Engineer: The target is a cupin domain-containing protein from Solirubrobacterales: MTGFSTVNLLEIEDSTGDRAPGMEARFGRKHLNSRDLGVSLFRYAPNLRSPMAHSHREQEEAYVVVAGSGRVLLDDQVQDLHQWDVVRVAPEIVRAFEAGPNGLDIIAIGGPKPPEGDGVPGTAAWPDAQ

The starting nanobody, numbered sequentially like the target, is: QVKLQESGGGLVQPGESLTLSCAVSVRDIIFSIMGWYRQAPGKQREMVASIELDDDTNYLDSVKGRFTVSRDNTKNTVKLQMNSLKPEDTAIYYCNAVRGYYRKIDDYWGQGTQVTVSS

Computed backbone of the complex, before any changes:
């Protein structure tokens, strides 16, 4: 076992399969054999609101916009997202994403994951109807 | 509408194995968590095994090392491999799926499949 590893996130299987049209979720932690870091790719088709809102029990996460634009809902507040924005989100804050007219690609970076899992399904109250 | 259908239950001897399978009737639904619960007569329903979207798994302590949960996202199925079965594993086993929408969280259950381990 070496002290380094490399994976192309687009070569990781999309965990949504064909069950979430317009969304991709590719989780890098296990493919990198990473102890302390989660690095994942999420992609959203134009104008798509994420079908899921969630928070975490322990993990702080940061999200880097690598392509496109959109919005993020953080509990009850909305922020615009532009390419190369970075959003840090404390574990308890419910977050959900919406892609702009050209889609949204984000890299999620998470801290150490507890052994029992960390994601907490939540609800989001977007202030406008979609 | 979403329907979960379990299969693979039955009557076995102690030490034998069974594989439970759960099929989901619709393709265009993503679940954040899928898993298996069981309920023995006179007891509360308990979580046996769960698997998250990123394939992290959790197990009831009494089944760790004996049971394995897995998911096939392309076939929209979840399986529970049960090895070294014991009489105390006798129960109705239910498939469960949890999905978070940005407005509400939906929770789905199968009808259950009986697993009986003779004493």
């Amino acid at each position: 076992m070496t002290g380094f590893s490399t994976v192309n996130l687009l070569e990781i299987e999309d965990s949504t399969g064909d069950r979430a049209p317009g969304m991709e979720a590719r989780f890098g932690r296990k493919h990198l054999n990473s102890r302390d870091l989660g690095v994942s790719l999420f992609r959203y088709a134009p104008n798509l609101r994420s079908p899921m809102a969630h928070s975490h029990r322990e993990q702080e996460e940061a999200y880097v916009v690598v392509a496109g634009s959109g919005r993020v809902l953080l509990d009850d507040q909305v922020q615009d997202l532009h390419q190369w924005d970075v959003v840090r989100v404390a574990p308890e804050i419910v977050r959900a994403f919406e892609a702009g007219p050209n889609g949204l690609d984000i890299i999620a970076i998470g801290g150490p994951k507890p052994p029992e899992g960390d994601g907490v399904p939540g609800t989001a109250a977007w202030p406008d109807a979609q | 509408q979403v329907k979960l259908q379990e299969s693979g239950g039955g009557l076995v001897q102690p030490g034998e194995s069974l594989t439970l399978s759960c099929a989901v009737s619709v393709r265009d639904i993503i679940f954040s968590i899928m898993g298996w619960y069981r309920q023995a007569p006179g007891k509360q329903r308990e979580m046996v095994a769960s698997i998250e979207l990123d394939d992290d798994t959790n197990y009831l302590d009494s089944v760790k090392g004996r049971f394995t949960v897995s998911r096939d996202n392309t076939k929209n199925t979840v399986k529970l491999q049960m090895n070294s079965l014991k009489p105390e594993d006798t129960a109705i086993y239910y498939c469960n799926a949890v999905r978070g929408y940005y407005r509400k969280i939906d929770d789905y259950w199968g009808q259950g499949t009986q697993v009986t381990v003779s004493s």

Analyst: None of these binders has been made or tested, so all structures and binding effects are predictions.

Engineer: What does Y101V/Y102D in the binder's CDR3 do?

Analyst: The design is far more likely to bind, by the model, and becomes the current lead. The starting nanobody has no reliable placement on the target, whereas now V101 grazes target P51 and G122, and D102 grazes target A124. Such light contacts hardly explain the gain. Removing two bulky rings may let the loop settle, but neither mutation can be credited separately.

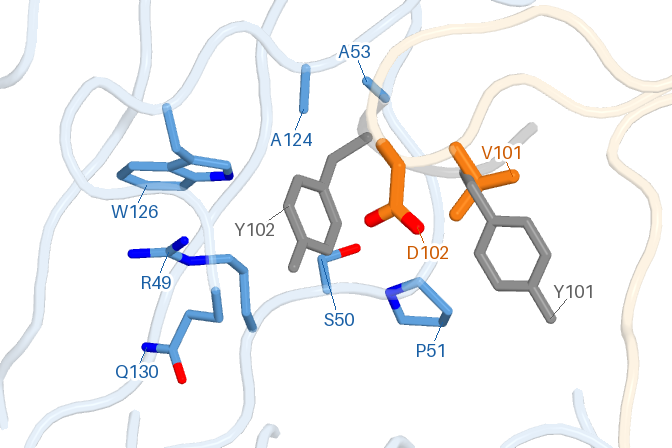
Y101V/Y102D near target R49, P51, A124 and W126, with old side chains gray, new ones orange and target residues blue. Throughout, dashed lines are the polar contacts of just the one model drawn; only those that persist from model to model count as bonds in the text.

Engineer: What about adding I105T, also in CDR3?

Analyst: By the score it is inferior, and it is dropped. Isoleucine rests against target P121, G122 and T123, while the smaller, more polar threonine only skims the last two. Despite new packing elsewhere, backbone hydrogen bonds from binder I29 to target R19 and binder G100 to target A53 disappear, suggesting a wider shift in fit.

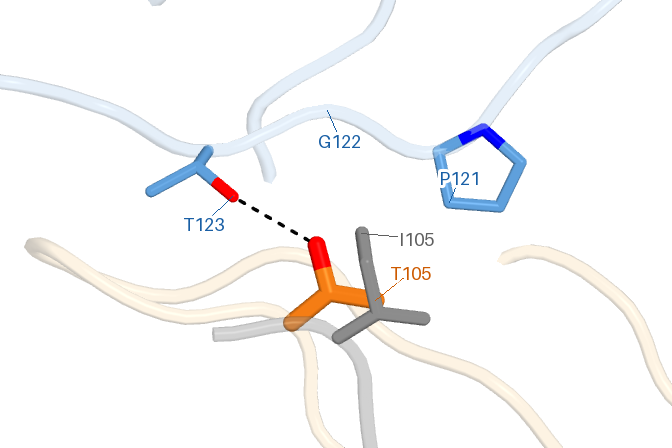
I105T beside target P121, G122 and T123.

Engineer: How does D54S/T57S in CDR2 fare?

Analyst: The model makes it less likely to bind than the current lead. Serine 54 still lies against target F27 but cannot replace the aspartate's salt bridge to target K113, and position 57 stays peripheral. Binder E52 loses its bridge to K113 too, so lost charge pairing is a plausible cause.

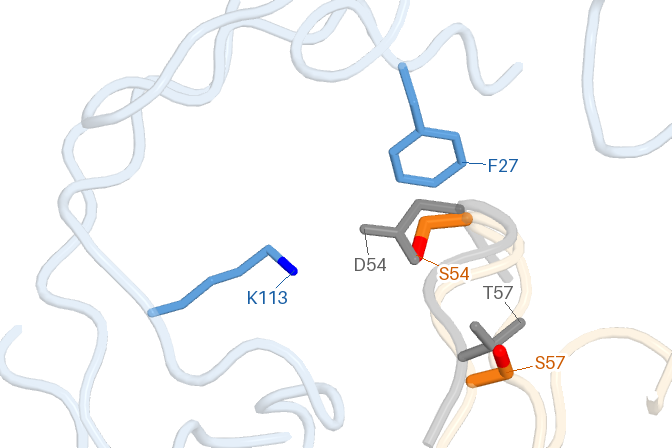
D54S/T57S with target F27 and K113.

Engineer: And D28N/D102Y, in CDR1 and CDR3?

Analyst: That design is inferior by the score, so both aspartates stay. Position 28 brushes target D18, R19 and P21 with either side chain. The restored tyrosine packs against target A124, A125 and A129, making more contact than D102 does, so the contacts leave the decline unexplained.

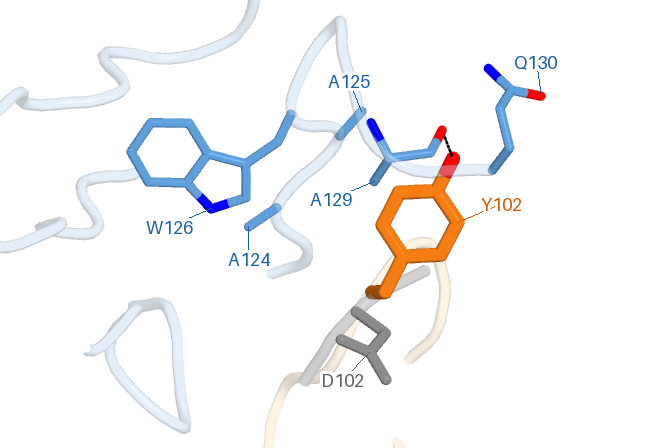
D102Y near target A124, A125 and A129.

Engineer: What happens with N58S in CDR2?

Analyst: It is about level by the score, and the current lead keeps N58. Both small polar side chains hydrogen-bond to the backbone of target E116 and G117 and sit against E116, so serine appears to do the same job.

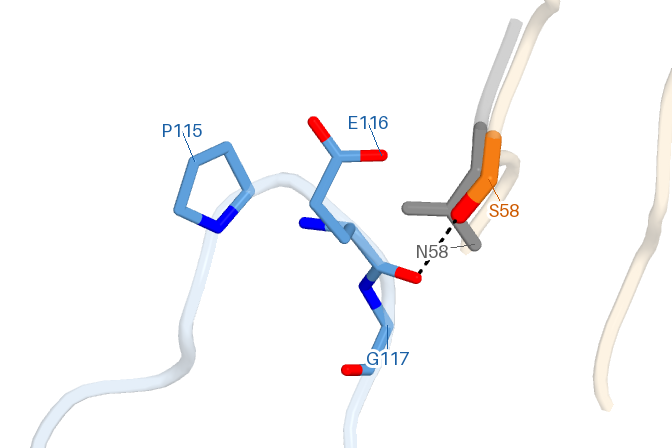
N58S alongside target P115, E116 and G117.

Engineer: What of E52Q/G100L, in CDR2 and CDR3?

Analyst: Binding is far less likely, by the model, and the design cannot be placed reliably. In the current lead, E52 forms a salt bridge with target K113 and hydrogen-bonds to the backbone of target D118, while G100 bonds backbone to backbone with target A53. Glutamine removes the charge, and leucine may crowd a close approach that glycine allows. Either could be responsible.

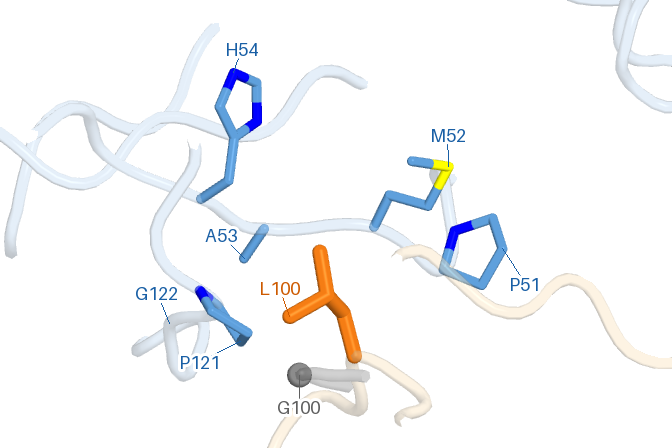
G100L among target P51, M52, A53 and H54.

Engineer: How about D28G/L53Y, in CDR1 and CDR2?

Analyst: The score marks it far inferior, with no dependable bound structure. In the current lead, D28 makes only glancing contacts, while L53 nestles against target S15 and F27. Tyrosine may be too large there, or glycine may loosen CDR1.

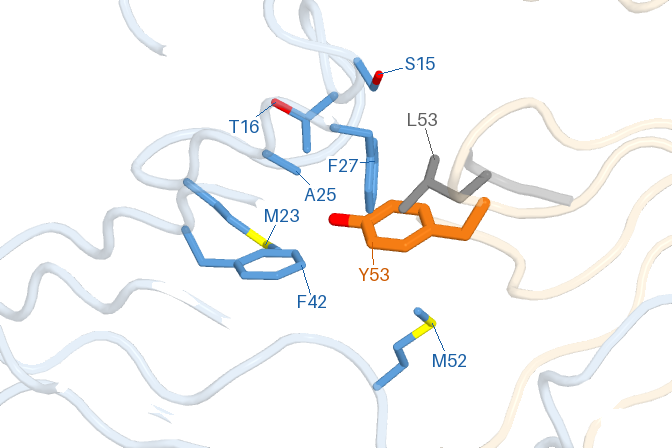
L53Y with target S15, F27 and M52.

Engineer: What does L53F/V101M do, across CDR2 and CDR3?

Analyst: It is less likely to bind, by the model, and is set aside. Phenylalanine trades leucine's contacts with target S15 and F27 for target M52, and the longer methionine reaches more residues than valine, all faintly. Binder F31 gains packing, but binder I30 loses some, and binder I29 loses its backbone bond to target R19. The added bulk may displace CDR1.

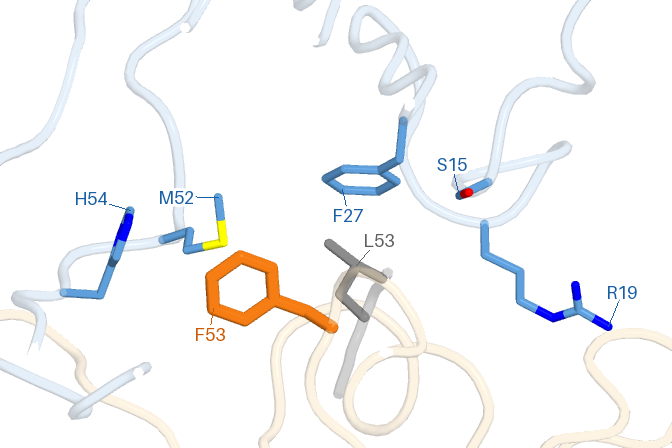
L53F near target S15, F27 and M52.

Engineer: And S32P in CDR1?

Analyst: This is superior by the score and becomes the current lead. Serine only grazes target M52 and P121, whereas proline's nonpolar ring packs against M52. The backbones of binder R27 and T74 also gain hydrogen bonds to target R19. Proline restricts the backbone and may hold the loop in a suitable shape.

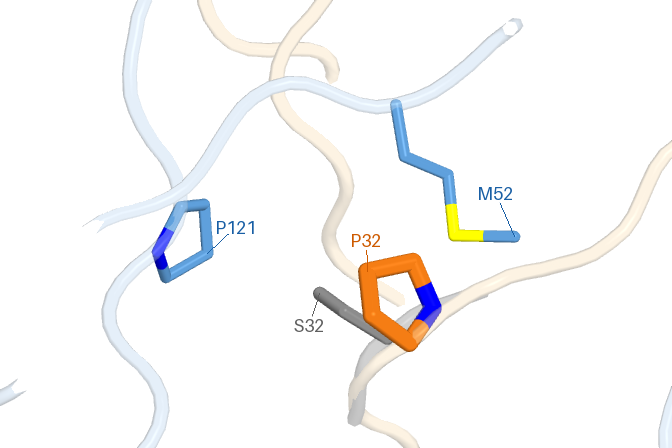
S32P beside target M52 and P121.

Engineer: What about I33L next door?

Analyst: The model finds it about as likely to bind, so I33 stays. Both residues lie against target P121, as seems reasonable for hydrophobic side chains of equal size. A new bond from the backbone of binder D54 to target K30 brings no evident benefit.

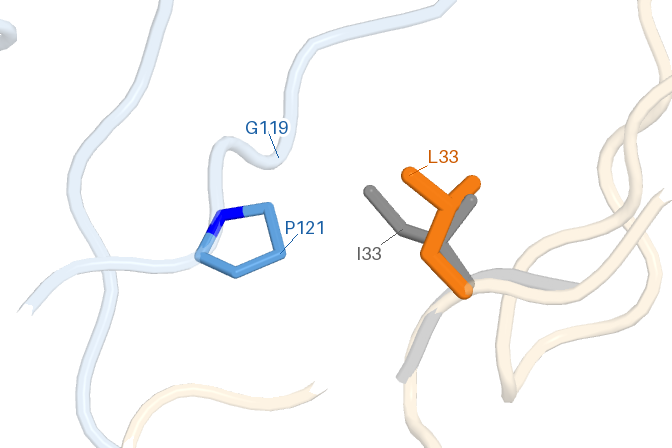
I33L with target G119 and P121.

Engineer: How does R103Q in CDR3 turn out?

Analyst: By the model it is more likely to bind, and it is carried forward. Arginine and glutamine both bond backbone to backbone with target A124 and hydrogen-bond to the backbone of target W126, so the positive charge seems unnecessary. Binder V101 gains packing on target P51, while binder I105 loses it on target P121 and T123. These shifts do not clearly explain the improvement.

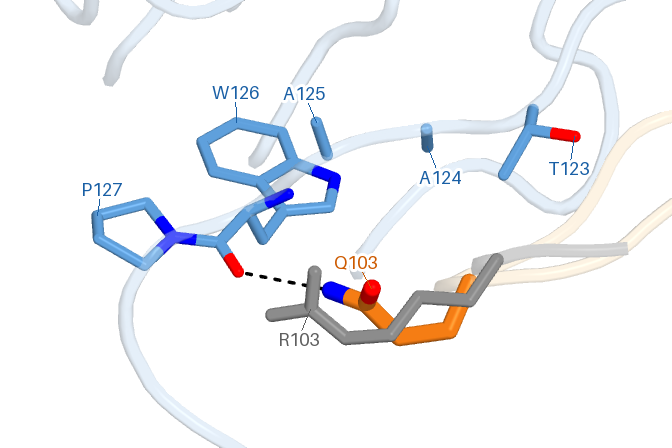
R103Q along target A124, A125 and W126.

Engineer: What does I105T do in this background?

Analyst: The score is essentially unchanged, and the current lead stands. Isoleucine now packs only against target G122, and threonine exchanges that for a hydrogen bond to target T123. With less packing to lose and a bond in return, the swap plausibly costs less than before.

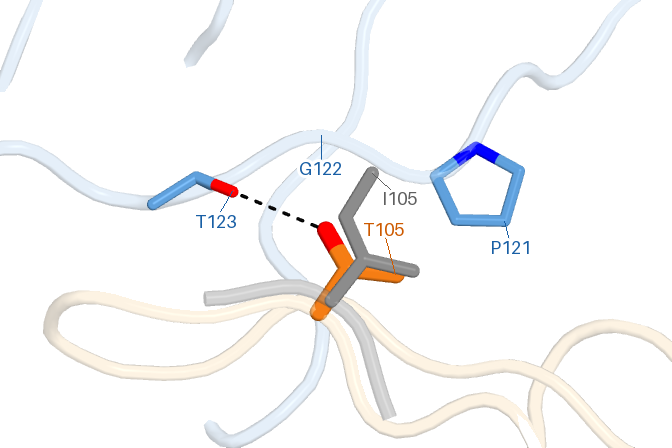
I105T near target P121, G122 and T123.

Engineer: And D56I in CDR2?

Analyst: It is far inferior by the score and is not kept. Aspartate forms a salt bridge with target K113, while isoleucine can only lean against that lysine. Binder N58 also loses its bond to the backbone of target E116, and binder I30 its packing on target A20. As a single mutation, this suggests that the negative charge at 56 matters.

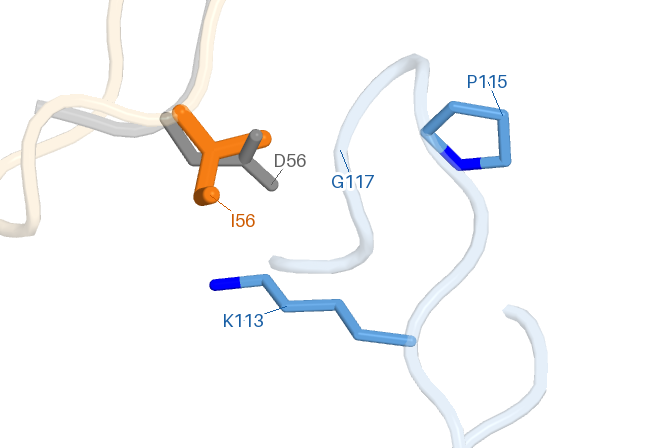
D56I beside target K113, P115 and G117.

Engineer: What comes of I33F/I105T, in CDR1 and CDR3?

Analyst: The pair makes binding more likely, by the model, and becomes the current lead. Where I33 packs only against target P121, the broad ring covers target H54, G119, V120 and P121. T105 hydrogen-bonds to target T123 and the backbone of target G122. Binder T57 and N58 gain bonds to target G117, though binder E52 and D54 lose their bridges to target K113. Since I105T alone is neutral here, phenylalanine probably drives the gain, perhaps helped by threonine.

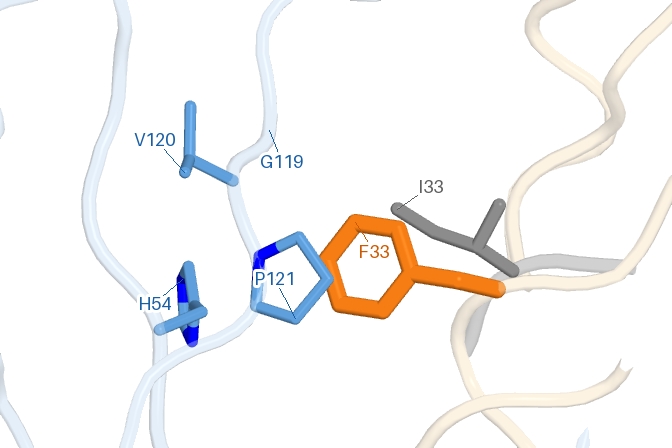
I33F with target H54, G119, V120 and P121.

Engineer: How about D54H/D102S, in CDR2 and CDR3?

Analyst: The score puts it as inferior to the current lead. Histidine keeps the contact with target F27, and its backbone bonds to target K30. D102 by now forms a salt bridge with target R49 and packs against target W126, and serine merely brushes both. That loss may explain the drop, along with the lost bond from binder G100 to target A53, but histidine could contribute.

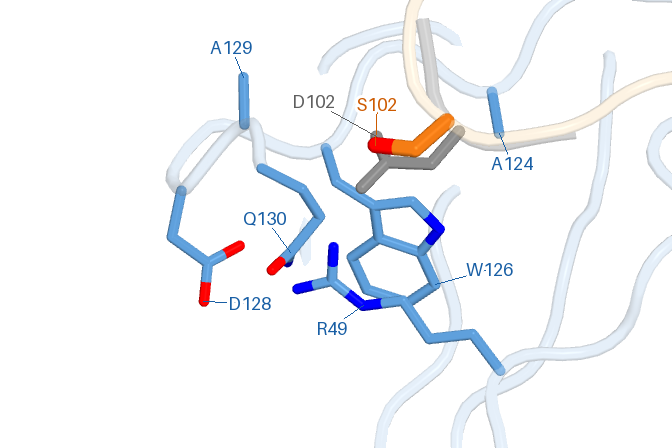
D102S near target R49, A124 and W126.

Engineer: What about R27G/D54L, in CDR1 and CDR2?

Analyst: The design is far less likely to bind, by the model, and has no trustworthy placement. In the current lead, R27 hydrogen-bonds to the backbone of target D18 and, through its own backbone, to target R19, despite the two arginines' like charges. Binder D54 lies against target F27. Glycine removes the repulsion but may slacken the loop, and leucine removes an acid from a loop facing lysines. Their effects cannot be separated.

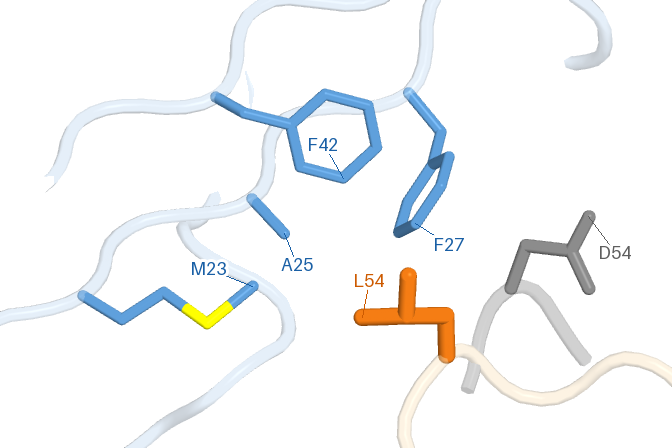
D54L among target M23, A25, F27 and F42.

Engineer: Which design is best overall?

Analyst: It carries S32P/I33F/Y101V/Y102D/R103Q/I105T, is far superior to the start by the score, and has a confidently predicted interface. Its sequence is: QVKLQESGGGLVQPGESLTLSCAVSVRDIIFPFMGWYRQAPGKQREMVASIELDDDTNYLDSVKGRFTVSRDNTKNTVKLQMNSLKPEDTAIYYCNAVRGVDQKTDDYWGQGTQVTVSS

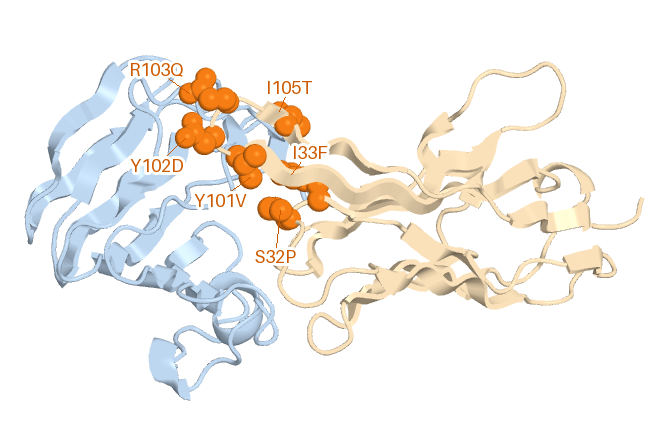
The whole final complex, with the target pale blue, the binder pale orange and side chains that differ from the start as orange spheres.

Engineer: What does this target want from a binder?

Analyst: In CDR1, the predictions favor nonpolar packing, with proline at 32 against target M52 and an aromatic ring at 33 across target H54 and G119 to P121. Binder R27, I29 and I30 hold the target loop around R19.

In CDR2, they favor an acid at 56, paired with target K30 and K113, leucine at 53 against target S15 and F27, and a small hydrogen-bonding residue at 58. Keeping binder E52 and D54 also looks preferable.

In CDR3, they favor glycine at 100 for backbone bonds to target M52 and A53, compact valine at 101 against target P51, aspartate at 102 for target R49, and glutamine at 103 along the backbone of target A124 and W126. Threonine suits 105 only in some backgrounds.

The clearest change to avoid is a hydrophobic replacement for the binder's acid at 56. Aromatics at 53, bulk at 100 to 102 and glycine at 27 or 28 also appear in designs predicted to be poorer, though always alongside a second mutation.